The target is an HdeA/HdeB family protein from Puniceibacterium.

Target sequence: MKFTMLTALAAFTLTASGALALGQKECDLQGGLVMQVVEARKSGADNGAAAQLVQAGLDGEAQKYGAIVPAVVDWVYTLPEAQLGTAVGDSWVEGCLKQ

Starting nanobody, numbered sequentially along the chain: QVQLVESGGGLVQAGGSLRLSCAASGSISGFNYWGWYRQAPGKQRELVAAINNDGRTYYADSVKGRFTISRDNAKNTVYLQMNSLKPGDTAVYYCNLLEPFGGAFPFYWGQGTQVTVSS

Predicted starting complex, target first:
């Protein structure tokens, strides 16, 4: 009976699928940063003010992502204003997980 | 579509130097941000250095004074000069490009280049 071979194949498949670039935790940290930028833009901040607000608000493990804040601001500020909502952060996490 | 190709990794003795390159293919705007990340075995991928469109840089504390990021916009290329290498710098190094225009998800990764620092 070949049950052990099927379990071994499943284990190898799971190991291969675990090779995500940043993983869920790190992608969620970045998505939270993205939503802080969205909120800054909705409050009327310009690019420079948004970058300062978001960088100042980063805490804990998210602080390491302070360097990407200007790039995220530039990207968020290209989006149509009607699309500024929680979907922006969700889309970032989805793209982050896909590499 | 953008593809990133890293080069310059290898095996080096502690105290040595390496220069990593990452070239982007395809059409990119002049408004982009480059980063270098690294991932050691059993560790999470971590940001090492970044450079924005106007040349401002960021460095992780563990590499300040030893690593220098630079960019050549005419070649769509970012570099990481790595000096005074330590065994703790052993990792796969990934370049990252944030290309904010076009409305699509702006996040691109290279395939990585191995750096091994022997003691």
């Amino acid at each position: 009976m070949k049950f052990t071979m099927l379990t071994a194949l499943a284990a190898f498949t799971l190991t291969a699928s675990g090779a995500l670039a940043l993983g869920q935790k790190e992608c969620d940290l970045q998505g939270g940063l993205v939503m802080q930028v969205v909120e800054a833009r909705k409050s009327g901040a310009d690019n420079g003010a948004a970058a300062q607000l978001v960088q100042a608000g980063l805490d804990g493990e998210a602080q390491k992502y302070g360097a990407i804040v200007p790039a995220v601001v530039d990207w968020v500020y290209t989006l149509p204003e009607a699309q500024l909502g929680t979907a922006v952060g969700d889309s970032w996490v989805e793209g982050c997980l896909k590499q | 579509q953008v593809q990133l190709v890293e080069s310059g990794g290898g095996l080096v003795q502690a105290g040595g130097s390496l220069r990593l390159s990452c070239a982007a293919s395809g059409s990119i705007s002049g408004f982009n941000y480059w980063g270098w990340y690294r991932q050691a075995p059993g560790k999470q991928r971590e940001l090492v250095a970044a450079i924005n469109n106007d040349g401002r840089t960021y460095y992780a504390d563990s590499v300040k004074g030893r690593f220098t990021i630079s960019r050549d916009n005419a070649k769509n290329t970012v570099y990481l000069q790595m000096n005074s290498l330590k065994p703790g710098d052993t990792a796969v190094y990934y370049c990252n490009l944030l290309e904010p225009f076009g409305g699509a998800f702006p996040f691109y990764w290279g395939q990585g280049t191995q750096v091994t620092v022997s003691s």

All structures and effects on binding here are computed rather than measured, so they may be mistaken.

## Mutant 1

What does P100->W + A104->W do in the binder's CDR3?

It ranks far lower than the starting design, which remains the reference. P100 sits against the target's D74 and W75, while A104 only grazes W75. With two bulky tryptophans, the binder cannot be placed reliably. Crowding is plausible, but either substitution could be responsible.

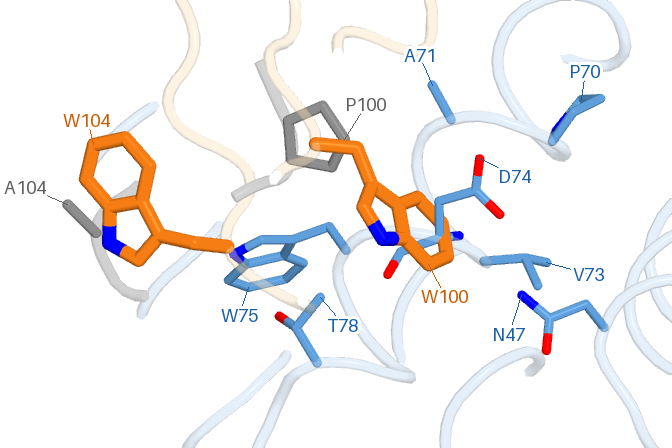
P100->W + A104->W laid onto the earlier pose near the target's D74, W75 and T78, with old side chains gray, new ones orange and target residues blue. Each close-up shows one of several predicted models, with close polar atoms joined by dashes; the text follows the consensus of the predictions, so the two can differ.

## Mutant 2

How does N53->S + R56->S in CDR2 fare?

It is predicted to boost binding greatly and becomes the reference. Neither position touches the target consistently, before or after, although the binder's F107 gains contact with the target's Q30. The pair trims side chains and removes a positive charge, but the local contacts do not explain the gain.

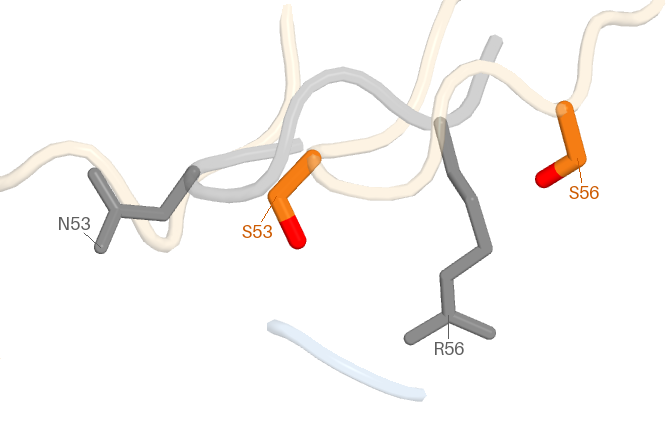
N53->S + R56->S, with no target residue close enough to be drawn.

## Mutant 3

What happens with F101->Y + P106->Y in CDR3?

The pair is expected to hurt badly. In the reference, F101 lies against the target's D74 and T78, and P106 against its W75 and W92. One substitution adds a hydroxyl and the other replaces a compact ring with a large one; together they leave no dependable binding arrangement.

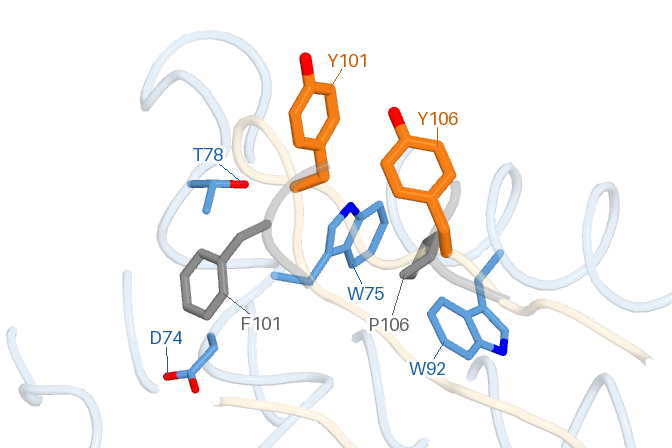
F101->Y + P106->Y laid onto the earlier pose, with the target's D74, W75, T78 and W92.

## Mutant 4

And P106->Y alone?

This ranks far lower too, again without a trustworthy placement. The substitution is thus enough to cause a large loss, leaving the effect of F101->Y unknown. Proline probably suits the target's W75 and W92 because its small ring nestles against aromatic faces while restraining the loop's backbone.

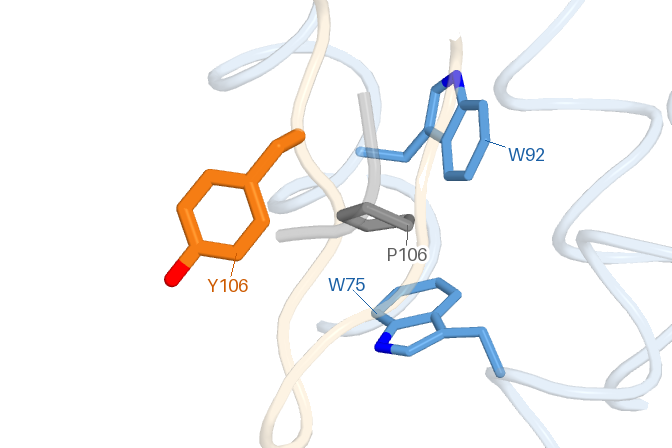
P106->Y with the target's W75 and W92.

## Mutant 5

How does P100->L compare with the reference?

It is predicted to diminish binding sharply. The proline rests on the target's D74 and W75, whereas the leucine mutant has no clear position on the target. Leucine is also nonpolar, so the loss suggests that proline's compact shape or backbone constraint matters beyond hydrophobicity.

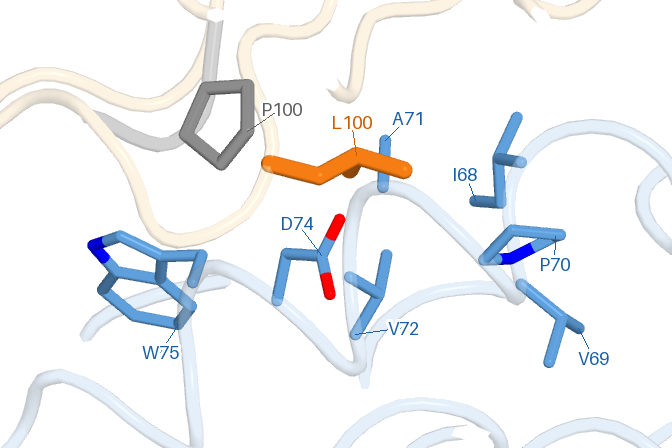
P100->L laid onto the earlier pose, near the target's A71, D74 and W75.

## Mutant 6

What is the effect of N52->D in CDR2?

It ranks much lower. The binder's N52 hydrogen-bonds to the backbone of the target's A67, and with aspartate the modelled complex becomes uncertain. Aspartate has nearly the same shape but is negative and lacks the amide donor, so it may sit poorly beside a backbone carbonyl.

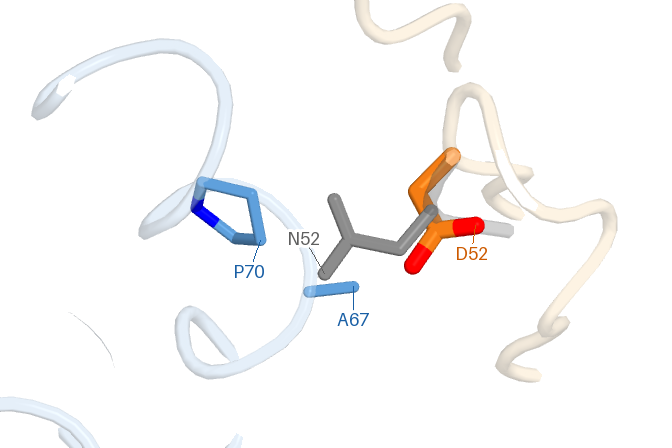
N52->D with the target's A67 and P70.

## Mutant 7

What follows from P100->K in CDR3?

It is expected to hurt considerably. Lysine keeps contact with the target's D74 and forms a backbone hydrogen bond to T78, but loses W75, and the binder shifts. Its Y33 moves from the target's A67 to A71, its Q44 hydrogen-bonds to the target's K64, and its R45 replaces Y37 against the target's L22. The binder's L47 also leaves the target's Y65. The new contacts apparently cannot replace the fit that proline supports.

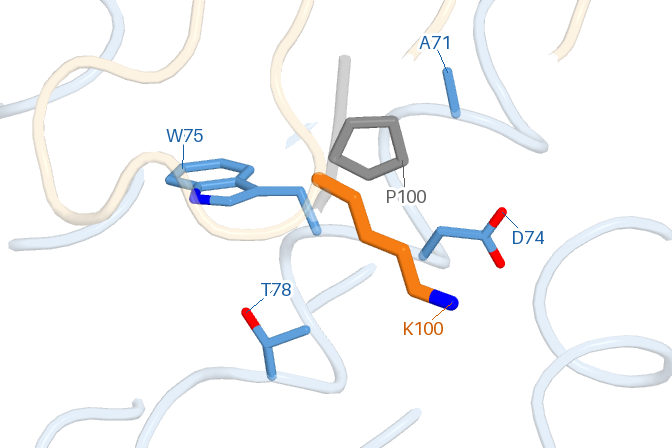
P100->K with the target's A71, D74, W75 and T78.

## Mutant 8

Where does N52->G + F101->R, spanning CDR2 and CDR3, rank?

It ranks far below the reference. Glycine gives up the hydrogen bond to the target's A67. Arginine loses phenylalanine's contacts with the target's D74 and T78 and merely brushes W75, forming no salt bridge despite the nearby aspartate. This mutant cannot separate the two losses.

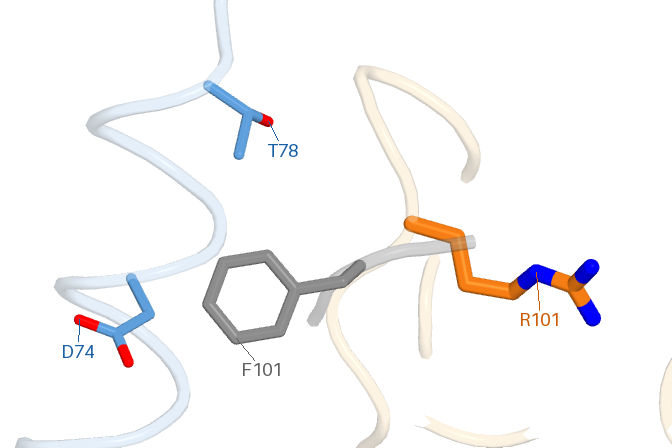
F101->R with the target's D74 and T78.

## Mutant 9

What does A104->G do in CDR3?

It is predicted to boost binding, and it joins the two serines in the reference. Alanine makes only glancing contact with the target's W75, while glycine forms a backbone hydrogen bond to it. Removing the methyl group may let the loop turn more freely or approach more closely.

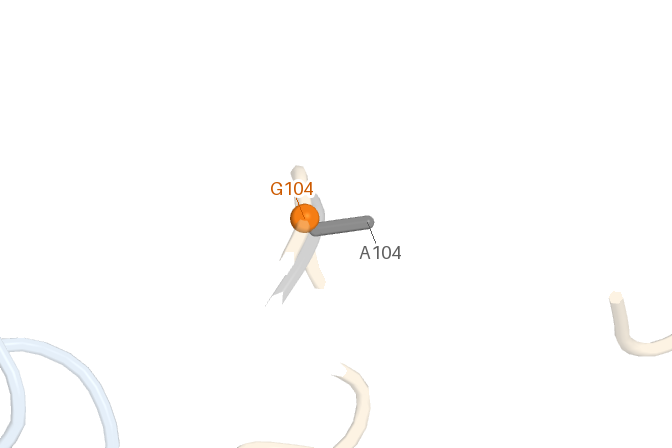
A104->G, with no target residue close enough to be drawn.

## Mutant 10

How does L98->Y + P106->F in CDR3 perform?

It ranks far lower. L98 fits against the target's I68, A71 and W92, and P106 against its W75 and W92. With larger aromatic rings at both positions, no convincing complex emerges. This hydrophobic patch may lack room for them, although the loss of proline alone could account for the result.

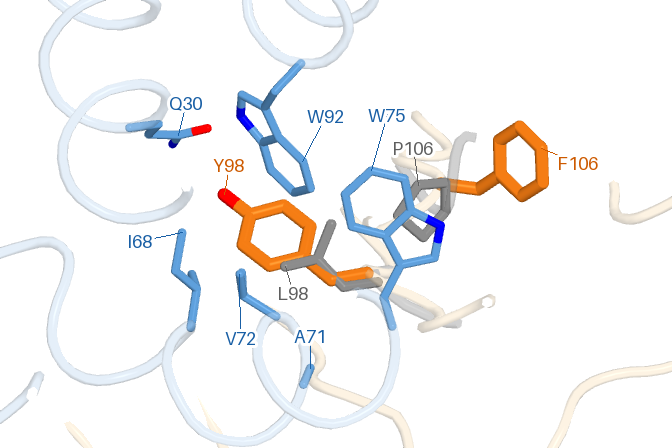
L98->Y + P106->F laid onto the earlier pose, near the target's I68, A71, W75 and W92.

## Mutant 11

What happens with Y33->D in CDR1?

Binding is predicted to diminish greatly. Tyrosine covers the target's A67 and I68, but aspartate only skims these and A71, and the binder's P100 loses contact with the target's A71. A negative charge beside this nonpolar stretch of helix is a likely liability.

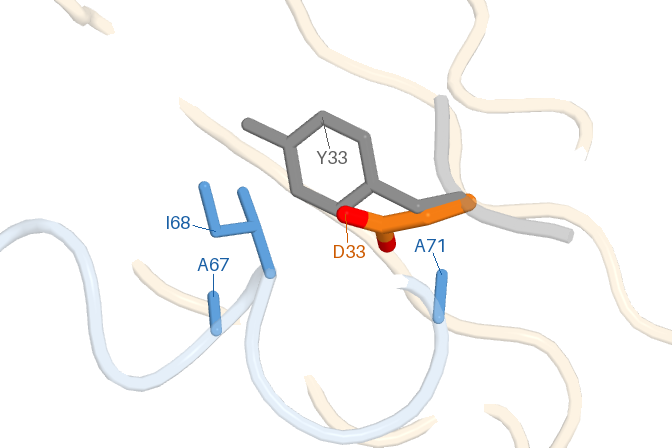
Y33->D with the target's A67, I68 and A71.

## Mutant 12

How does Y58->R + P106->E, in CDR2 and CDR3, turn out?

It is expected to hurt severely. Y58 lies along the target's K64 and P106 against its two tryptophans, but the mutant cannot be positioned with any certainty. Arginine could repel the lysine, and glutamate brings charge to an aromatic surface; either might be costly.

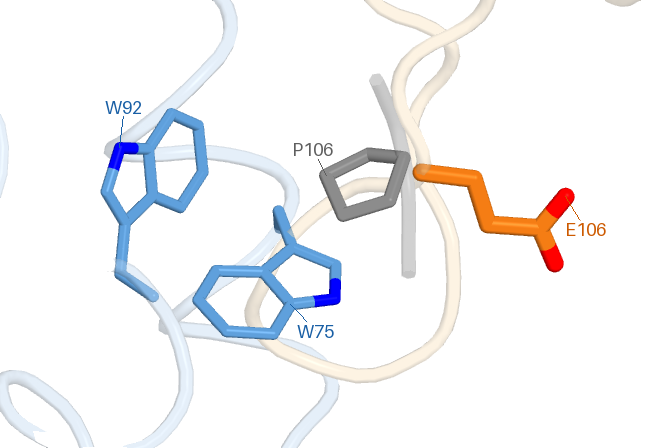
P106->E laid onto the earlier pose, with the target's W75 and W92.

## Mutant 13

What comes of F31->R + N52->G in CDR1 and CDR2?

The pair ranks higher and is carried into the reference. Phenylalanine hardly reaches the target's D74, whereas arginine forms a salt bridge with it. Glycine trades the hydrogen bond to the target's A67 for a faint contact. Elsewhere, the binder's Q39 hydrogen-bonds to the target's L20 backbone, and its L47 and F107 gain the target's K64 and I68 respectively, while its P100 loses A71.

The salt bridge is an appealing explanation, but its effect is not isolated. Since N52->G can appear in an improved design, F101->R becomes the likelier cause of mutant 8's loss.

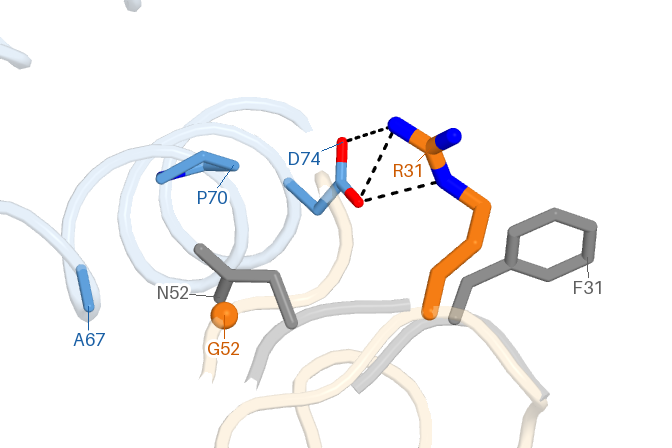
F31->R + N52->G with the target's A67, P70 and D74.

## Mutant 14

What about Y33->E + P100->W, in CDR1 and CDR3?

This ranks much lower. The reference has Y33 against the target's A67 and I68 and P100 against its D74 and W75; the mutant yields no reliable arrangement. Both substitutions echo earlier setbacks, an acid at 33 and a replaced proline at 100, so either could suffice.

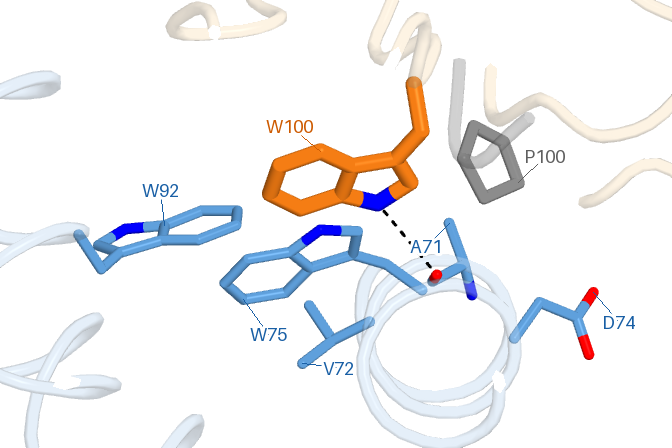
P100->W with the target's A71, V72, D74, W75 and W92.

## Mutant 15

How does S56->R + P106->L, in CDR2 and CDR3, compare?

It is predicted to diminish binding substantially. Serine lightly touches the target's A67, while the restored arginine reaches its Q55. Leucine loses proline's hold on the target's W75 and W92, and the binder moves. Its Q39, R45 and L98 lose their links to the target's L20, A21 and A71 respectively. Losing proline is a plausible cause, but the mutant also reverses part of an earlier gain.

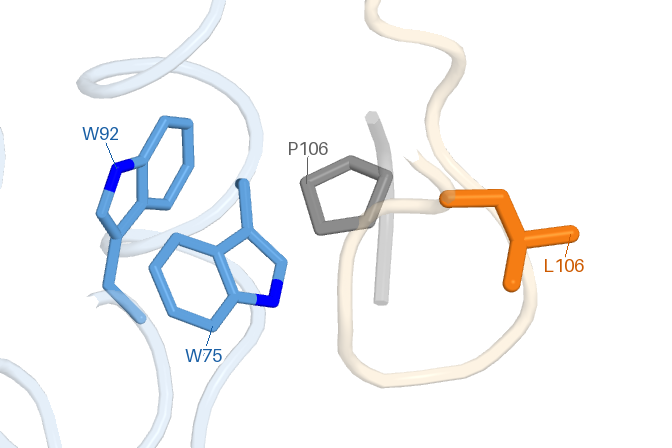
P106->L with the target's W75 and W92.

## Mutant 16

What does F105->W + F107->L do in CDR3?

It is expected to hurt. Tryptophan keeps the target's W92 and G95 and adds W75 and S91, but loses C96. The smaller leucine retains the target's W92 while giving up Q30 and I68. The binder's W109 gains a hydrogen bond to the target's Q99, but its Q39 and G104 lose theirs to L20 and W75. The added reach at 105 apparently does not offset these losses.

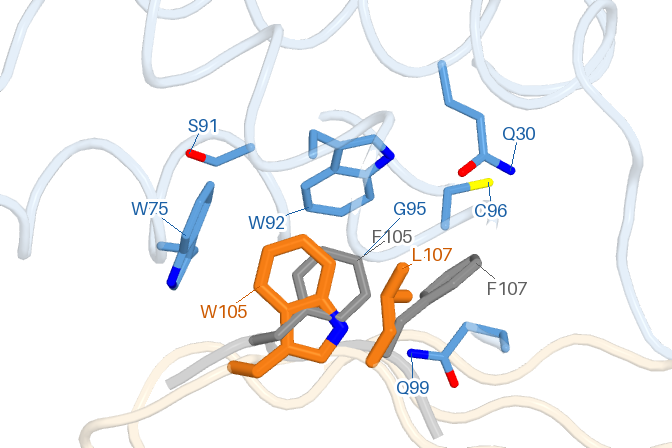
F105->W + F107->L with the target's Q30, W75, S91, W92, G95 and C96.

## Mutant 17

Where does Y33->S + F105->I, in CDR1 and CDR3, rank?

It ranks about level with the reference, which stays in place. Serine keeps the target's I68 but loses A67. Isoleucine meets the target's W75 and S91 instead of W92, G95 and C96. The binder's F107 takes over G95 and C96, leaving Q30 and I68, and its P100 regains the target's A71. This redistribution may compensate, and it suggests that aspartate's trouble at 33 is more its charge than its small size.

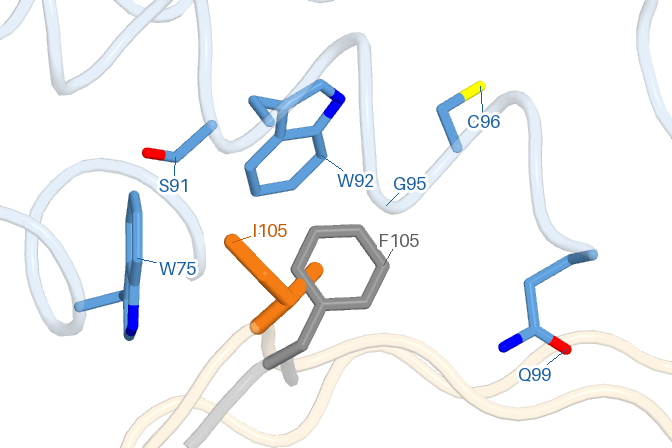
F105->I with the target's W75, S91, W92, G95 and C96.

## What the target wants

The best design is mutant 13, which carries F31->R + N52->G + N53->S + R56->S + A104->G. It ranks far higher than the start, and its interface is predicted with confidence.

Final sequence: QVQLVESGGGLVQAGGSLRLSCAASGSISGRNYWGWYRQAPGKQRELVAAIGSDGSTYYADSVKGRFTISRDNAKNTVYLQMNSLKPGDTAVYYCNLLEPFGGGFPFYWGQGTQVTVSS

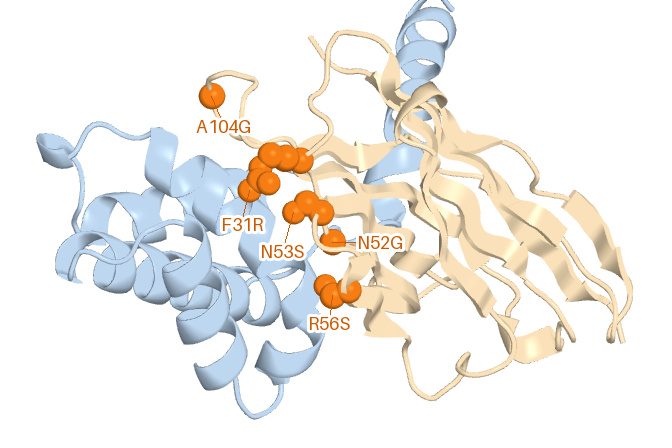
The whole final complex, with the target pale blue, the binder pale orange and side chains that differ from the start as orange spheres.

The predictions favor a shape-fitted, largely nonpolar CDR3 against the target's helices, especially W75 and W92. Keep the binder's P100 and P106, as every mutant replacing either ranks far lower, and use glycine at 104 for its backbone hydrogen bond. L98, F101 and F107 supply hydrophobic contact and are best retained, though none is tested alone. Position 105 accepts isoleucine in place of phenylalanine, at least alongside S33.

Around this core, the predictions favor arginine at binder position 31 opposite the target's D74, together with glycine at 52, and the serine pair at 53 and 56. Position 33 suits an uncharged side chain beside the target's I68. The binder's Y37, Q39, R45 and W109 hold the target's A19–L22 loop, while its L47 and Y58 meet the target's K64.

Avoid acids at binder positions 33 and 52, bulky or charged replacements for the prolines, and probably arginine at 101.